# Fitting a nanobody to the helical face of an HPr protein

How does a binder cover a surface where greasy and charged side chains lie side by side? It must bury the first kind without stripping the second of water and leaving it unpartnered. The target here, an HPr family phosphocarrier protein from Thermicanus, poses this problem with helices that mix valines and a tyrosine with acidic residues and an arginine.

Target sequence: MVHQKEITVDRPLGSNDIATIVSVSNEFQSEIHIRKENKQVNLKSHLGVYSLRLAKNDEVTIICHGPDSEVALNTVVRYFMDEKPLSYSRKQ

Starting nanobody: QVQLVESGGGLVQAGGSLRLSCAASGFTSREFMVAWYRQAPGKEREWVAAILLGLGGTKYADSVKGRFTISRDNAKNTVYLQMNSLKPEDTAVYYCYVVNLNHYWGQGTQVTVSA

Backbone model:
Amino acid sequence: MVHQKEITVDRPLGSNDIATIVSVSNEFQSEIHIRKENKQVNLKSHLGVYSLRLAKNDEVTIICHGPDSEVALNTVVRYFMDEKPLSYSRKQ
Amino acid sequence: QVQLVESGGGLVQAGGSLRLSCAASGFTSREFMVAWYRQAPGKEREWVAAILLGLGGTKYADSVKGRFTISRDNAKNTVYLQMNSLKPEDTAVYYCYVVNLNHYWGQGTQVTVSA
């Protein structure tokens, strides 16, 4: 029901990245929040996310609450990380 | 243009089985996640199942766990939802949702389960 993870923003985030993160977040059933320091905002709100002024090396917590919270968390965090695709056939 | 095509829906009696397919075309990026959502008349869209790229594996909503199986055929760029032991409450339009660097919804496929 609730899933959360503390991550480091691992890449620079431009306005297009923020727009995509917000758009993807809005398609999940779960409530999704992001916290930086003492400020927590709705990850489904473009203005909210913009107000955090997220930058590479920021430490943030992503908090998901709802029926698809684990899937939402695992998906959304990928946008904050400097990550190359992984394929793991053995997990299937 | 990126397109998702769902197929495999139909009318089936309770206790029966169907396999839904979500075939992707026009992608130039690798998928982070493929999910199935469903929407019954008069209800909000709800999550059913997902397959996560990498170590995330497969996840299921409680209402379908043990009855539905999500799988992927990488050679065909197609994701399947095997639905067994179907119940009338599984009646819905089923949508494929894909996330890579962008995100995409299919048009949906109707599943109707008669008592």

All structures and binding outcomes here are computed, not measured. Numbering runs sequentially along each chain, without an antibody scheme. Each candidate is built on the best design so far, called the baseline, and compared with it.

## The CDR3 stem and CDR1

According to the prediction, the Y97F variant binds better than the starting design. Binder Tyr97, in CDR3, rests against the target's Glu27. Phe97 keeps that contact and adds the target's Phe28, while binder Val99 reaches the target's Val24. Removing the hydroxyl probably lets the ring settle into nonpolar surroundings. Y97F joins the baseline.

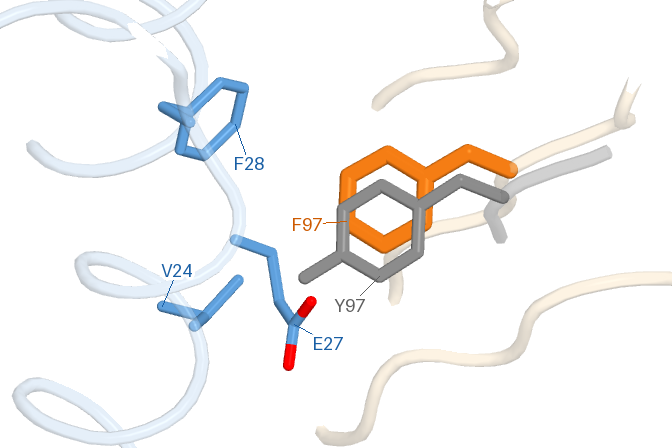
Y97F beside target Val24, Glu27 and Phe28, with the old side chain gray, the new one orange and target residues blue. Only one of the repeated predictions is pictured each time, with dashes for its possible hydrogen bonds; the text follows the consensus of the predictions, so the two can differ.

With R30H, the modelled binder performs about like the baseline. Arg30 in CDR1 sits near the like charge of the target's Arg90, whereas His30 lies against the target's Tyr88. Binder His103 also gains a hydrogen bond to the target's Glu27. These changes bring no net benefit, so Arg30 stays.

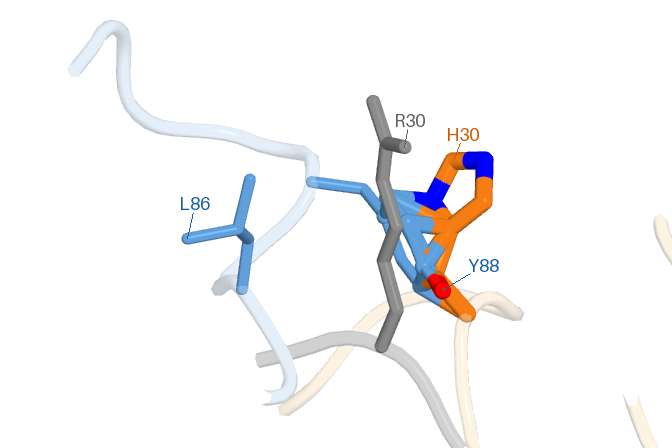
R30H near target Leu86 and Tyr88, with the old binder overlaid on the new pose.

The F32G variant loses much of its predicted affinity. Phe32 in CDR1 covers the target's Arg78 and Tyr79, but glycine only grazes Arg78. The pose shifts, and binder Leu53 loses its backbone hydrogen bond to Arg78. The ring appears to brace this side of the interface, and it is retained.

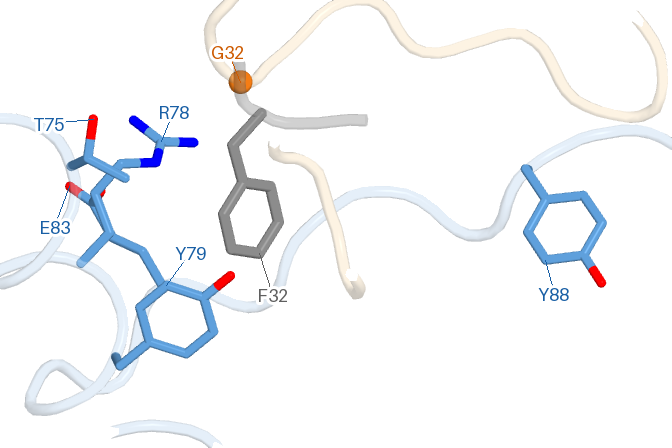
F32G with target Thr75, Arg78, Tyr79, Glu83 and Tyr88.

## CDR2 and its neighbors across the helices

Relative to the baseline, L53Q seems to favor complex formation in the model. Leu53 in CDR2 bonds to the target's Arg78 through its backbone. Gln53 also hydrogen-bonds to Arg78, and its amide may suit this charged neighbor better than a hydrocarbon does. Binder His103 meanwhile switches its hydrogen bond from the target's Ser23 to Glu27. L53Q is carried forward.

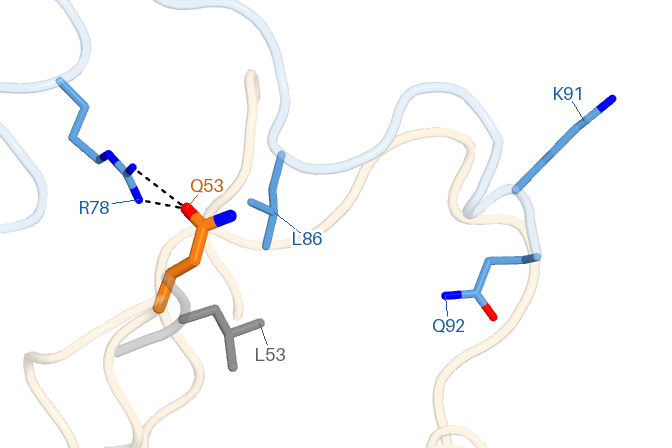
L53Q with target Arg78, Leu86, Lys91 and Gln92.

The prediction has L52W/F97L binding far worse than the baseline. Binder Leu52 normally lies on the target's Val71 and Asn74, and Phe97 on Glu27 and Phe28. The candidate cannot be placed reliably. Tryptophan may crowd one site, or leucine may underfill the other, but the pair cannot separate these causes.

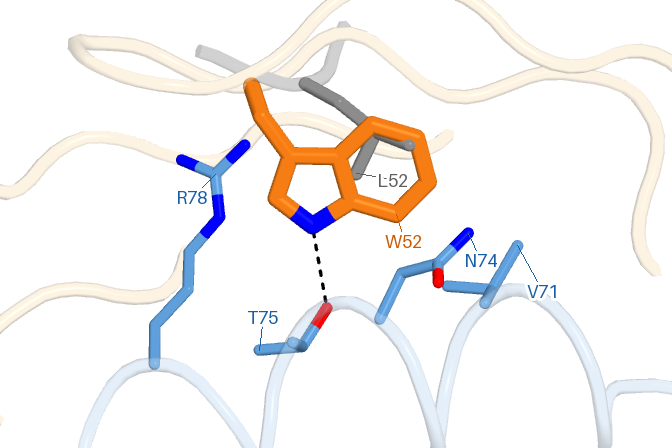
L52W with target Val71, Asn74, Thr75 and Arg78.

With the reversion F97Y, the binder is computed to underperform the baseline. Tyr97 touches the target's Glu27 but loses Phe28, the pose shifts, and binder His103 returns its hydrogen bond to the target's Ser23. Phenylalanine is thus preferred with either leucine or glutamine at binder position 53, and it stays.

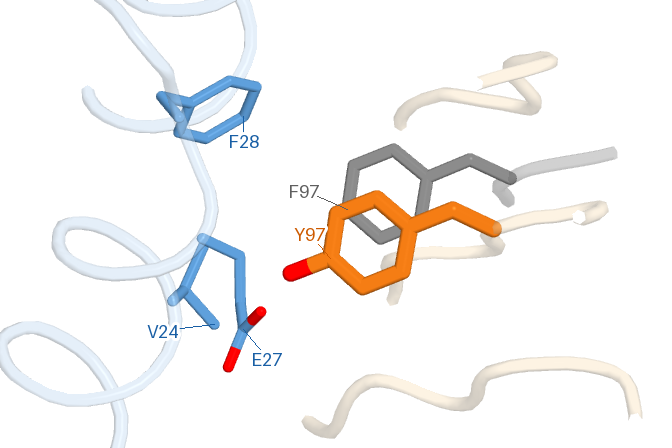
F97Y beside target Val24, Glu27 and Phe28.

The T28I/L52K variant suffers a large loss of predicted affinity and has no dependable pose. Thr28 in CDR1 has no lasting target contact to lose. The likelier cause is binder Lys52, which would put a charge against the target's nonpolar Val71, though neither mutation is tested alone.

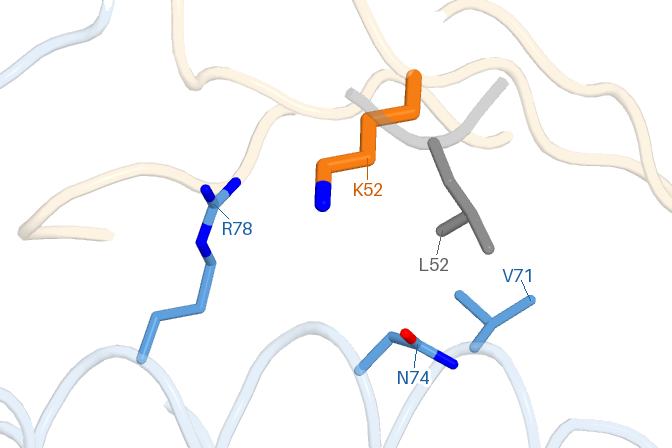
L52K overlaid on the baseline pose, near target Val71, Asn74 and Arg78.

## CDR3 and the flanking contacts

In the model, R30K/V99M seems to strongly disfavor complex formation. Binder Arg30 only brushes the target's Leu86 in this baseline, and Lys30 makes no steady contact. Met99 keeps binder Val99's contacts with the target's Val24, Thr75 and Tyr79, and adds Phe28. These contacts do not explain the loss, a reminder that touching more residues need not mean fitting better.

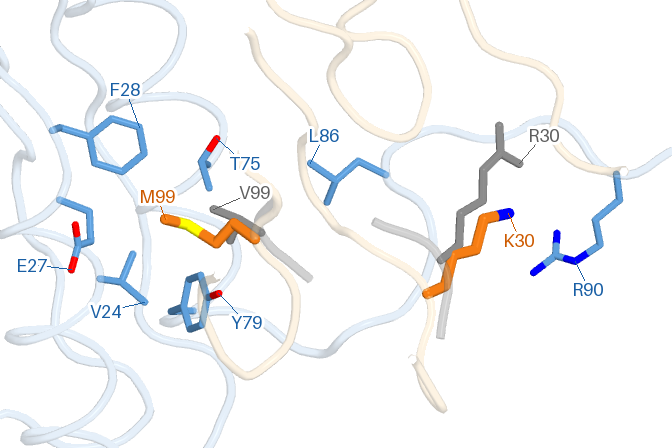
R30K/V99M with target Val24, Phe28, Thr75, Tyr79, Leu86 and Arg90.

According to the prediction, A50E/H103W binds far worse than the baseline, and its placement is uncertain. Ala50 in CDR2 sits on the target's Val71, where glutamate could bury a charge. His103 in CDR3 lies along the target's Ser23, Val24 and Glu27, where tryptophan could be too bulky. Either mutation might be responsible.

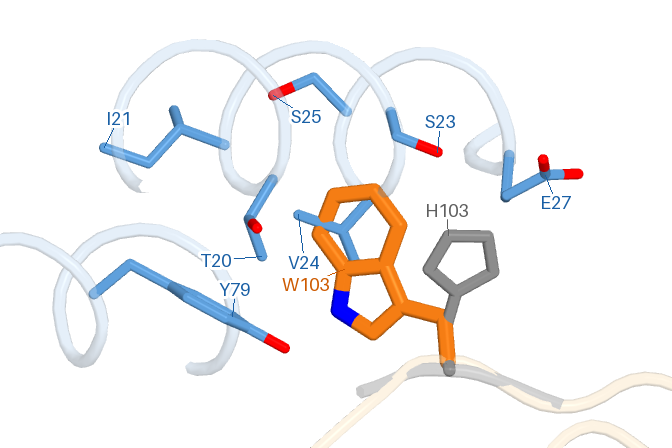
H103W overlaid on the baseline pose, near target Thr20, Ser23, Val24, Glu27 and Tyr79.

With F97S, the modelled binder falls far short of the baseline and yields no trustworthy pose. Serine is too small to replace a ring spanning the target's Glu27 and Phe28. Together with the tyrosine results, this suggests that the site wants both bulk and a nonpolar tip.

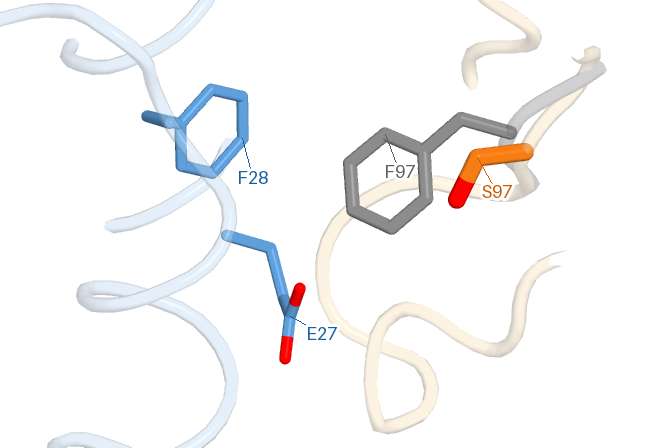
F97S overlaid on the baseline pose, beside target Glu27 and Phe28.

The V99N variant loses a great deal of predicted affinity, again without a reliable pose. Binder Val99 nestles among the target's Val24, Thr75 and Tyr79. Asparagine is not much larger, so the likely trouble is a polar amide shielded from water without suitable partners.

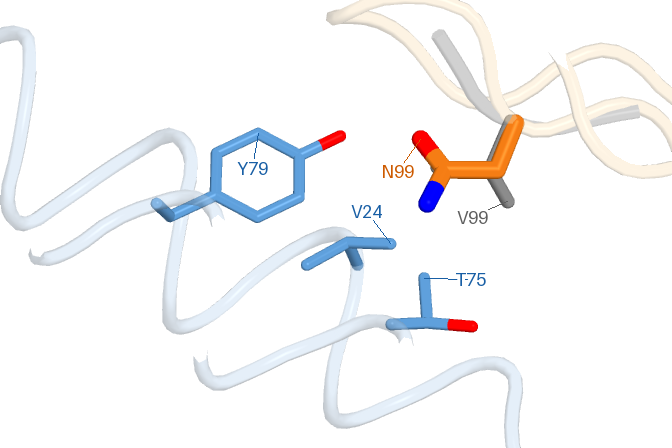
V99N overlaid on the baseline pose, among target Val24, Thr75 and Tyr79.

Relative to the baseline, H103V is predicted to strongly disfavor complex formation. Of the binder histidine's target partners, valine keeps only Val24, giving up Ser23 and the hydrogen bond to Glu27. The pose shifts. Although binder Leu52 gains the target's Glu70, binder Phe32 leaves Arg78 and Tyr79, and framework Arg45 loses its salt bridge to Glu27. His103 apparently helps orient the whole nanobody.

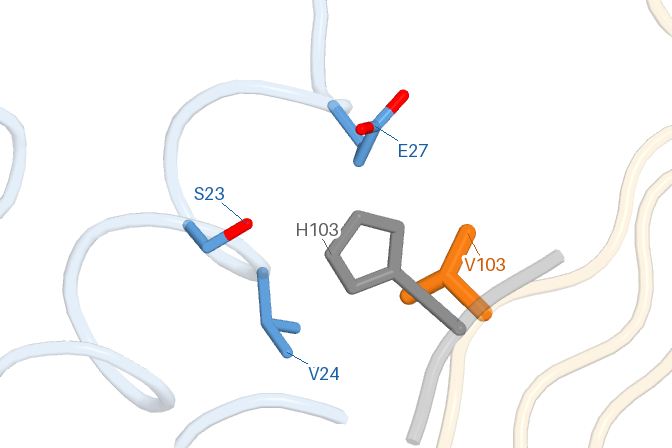
H103V beside target Ser23, Val24 and Glu27.

## The patch at target Glu70 and Val71

The prediction has A50F/K59H binding far worse than the baseline, with no well-defined pose. Both binder positions lie in CDR2 and touch the target's Val71, and Lys59 also forms a salt bridge with the target's Glu70. Phenylalanine may overfill alanine's space, while the shorter, mostly neutral histidine would struggle to keep the bridge. Their separate effects are unknown.

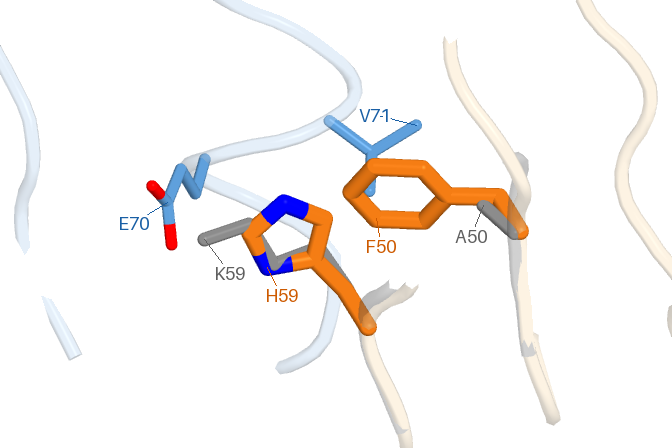
A50F/K59H overlaid on the baseline pose, beside target Glu70 and Val71.

## Around target Tyr79

With F32Y/N100M, the binder is expected to underperform the baseline. Binder Tyr32 keeps the target's Arg78 and Tyr79 and adds Pro85, while Met100 in CDR3 preserves Asn100's backbone hydrogen bond to Tyr79. CDR1 also makes new contacts with the target's Pro85, Leu86 and Tyr88. Nothing in these contacts accounts for the decline, and the baseline stands.

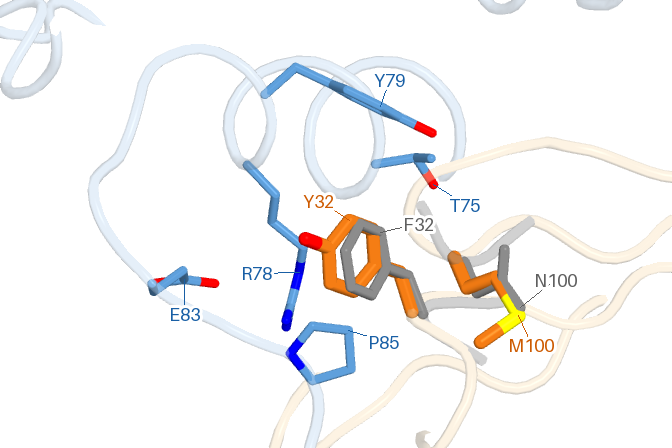
F32Y/N100M with target Thr75, Arg78, Tyr79, Glu83 and Pro85.

The F32G/L101Y variant gains predicted affinity. Binder Gly32 has no steady target contact, but CDR3 engages more fully. Where Leu101 only skims the target's Thr20 and Tyr79, Tyr101 presses against both, hydrogen-bonds to the target's Asp17, and makes a backbone hydrogen bond to Tyr79 as binder Asn100 loses its own.

The pose shifts, and binder Lys59 leaves the target's Val71. Binder Gln53 trades its hydrogen bond to the target's Arg78 for packing against it, and gains a backbone bond to Asn74. Because F32G alone fares badly on an earlier baseline, Tyr101 probably drives the gain. It is never tested alone, however, and glycine may help permit the shift. Both mutations enter the baseline.

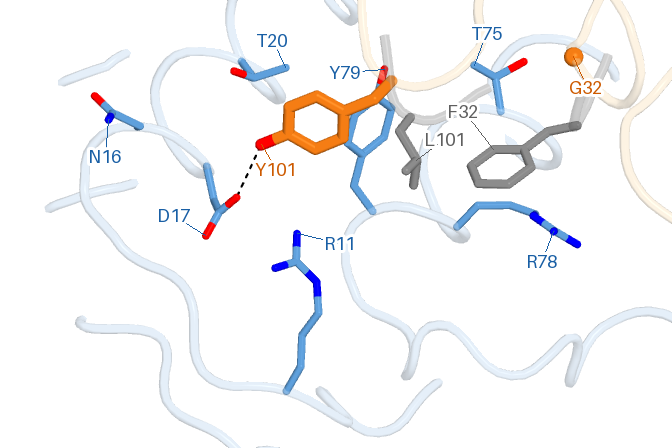
F32G/L101Y with target Asp17, Thr20, Arg78 and Tyr79.

Relative to this baseline, V99Y seems to strongly disfavor the modelled complex. Binder Tyr99 keeps the target's Val24 and Thr75 but loses Tyr79. Binder Tyr101 also loses its contact with the target's Thr20 and its hydrogen bonds to Asp17 and Tyr79. The larger ring probably displaces its neighbor, so Val99 stays.

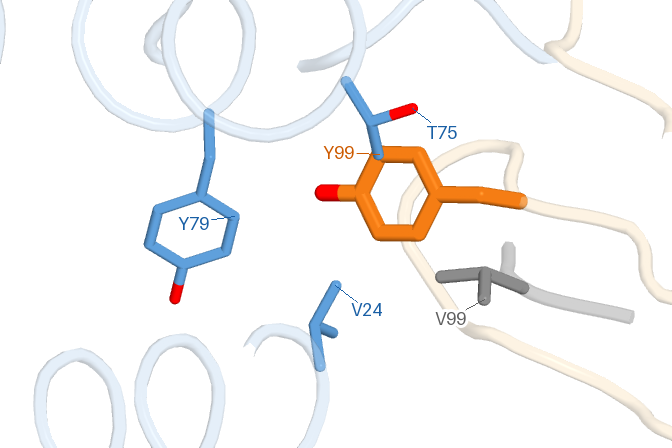
V99Y among target Val24, Thr75 and Tyr79.

## The resulting design

The best design carries F32G/L53Q/Y97F/L101Y. It is predicted to bind far better than the starting nanobody, with a confidently modelled interface.

Final sequence: QVQLVESGGGLVQAGGSLRLSCAASGFTSREGMVAWYRQAPGKEREWVAAILQGLGGTKYADSVKGRFTISRDNAKNTVYLQMNSLKPEDTAVYYCFVVNYNHYWGQGTQVTVSA

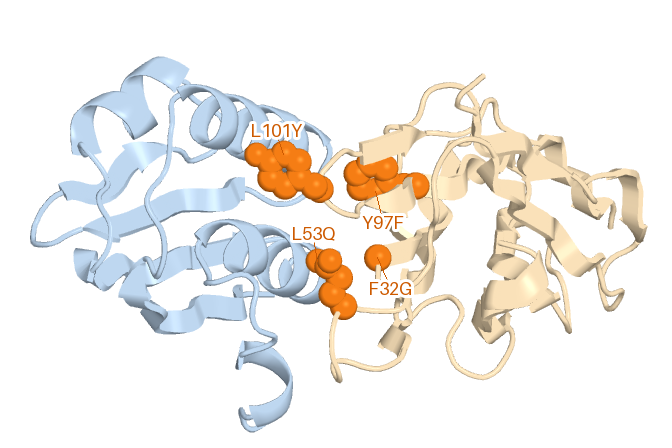
The final complex, with the target pale blue, the binder pale orange and side chains that differ from the start as orange spheres.

## What this target wants

The predictions favor a closely fitted CDR3. Binder position 97 wants a nonpolar ring against the target's Glu27 and Phe28, and position 99 a compact hydrophobe among Val24, Thr75 and Tyr79. On either side, they favor rings that also hydrogen-bond: binder Tyr101 reaching the target's Asp17, and His103 reaching Glu27. Polar Gln53 suits the target's Arg78. Removing the binder's Phe32 ring is tolerated only in the candidate that also has Tyr101.

Binder Ala50, Leu52 and Lys59 serve the target's Glu70 and Val71 patch and look worth keeping, although the evidence comes only from paired mutations. Binder Met33 and framework Tyr37, Arg45, Trp47 and Trp105 also support the interface but remain untested.

The predictions argue against a hydroxyl or a small side chain at binder position 97, polarity or extra bulk at 99, and valine at 103. More tentatively, they warn against new charges or large rings facing the target's Val71.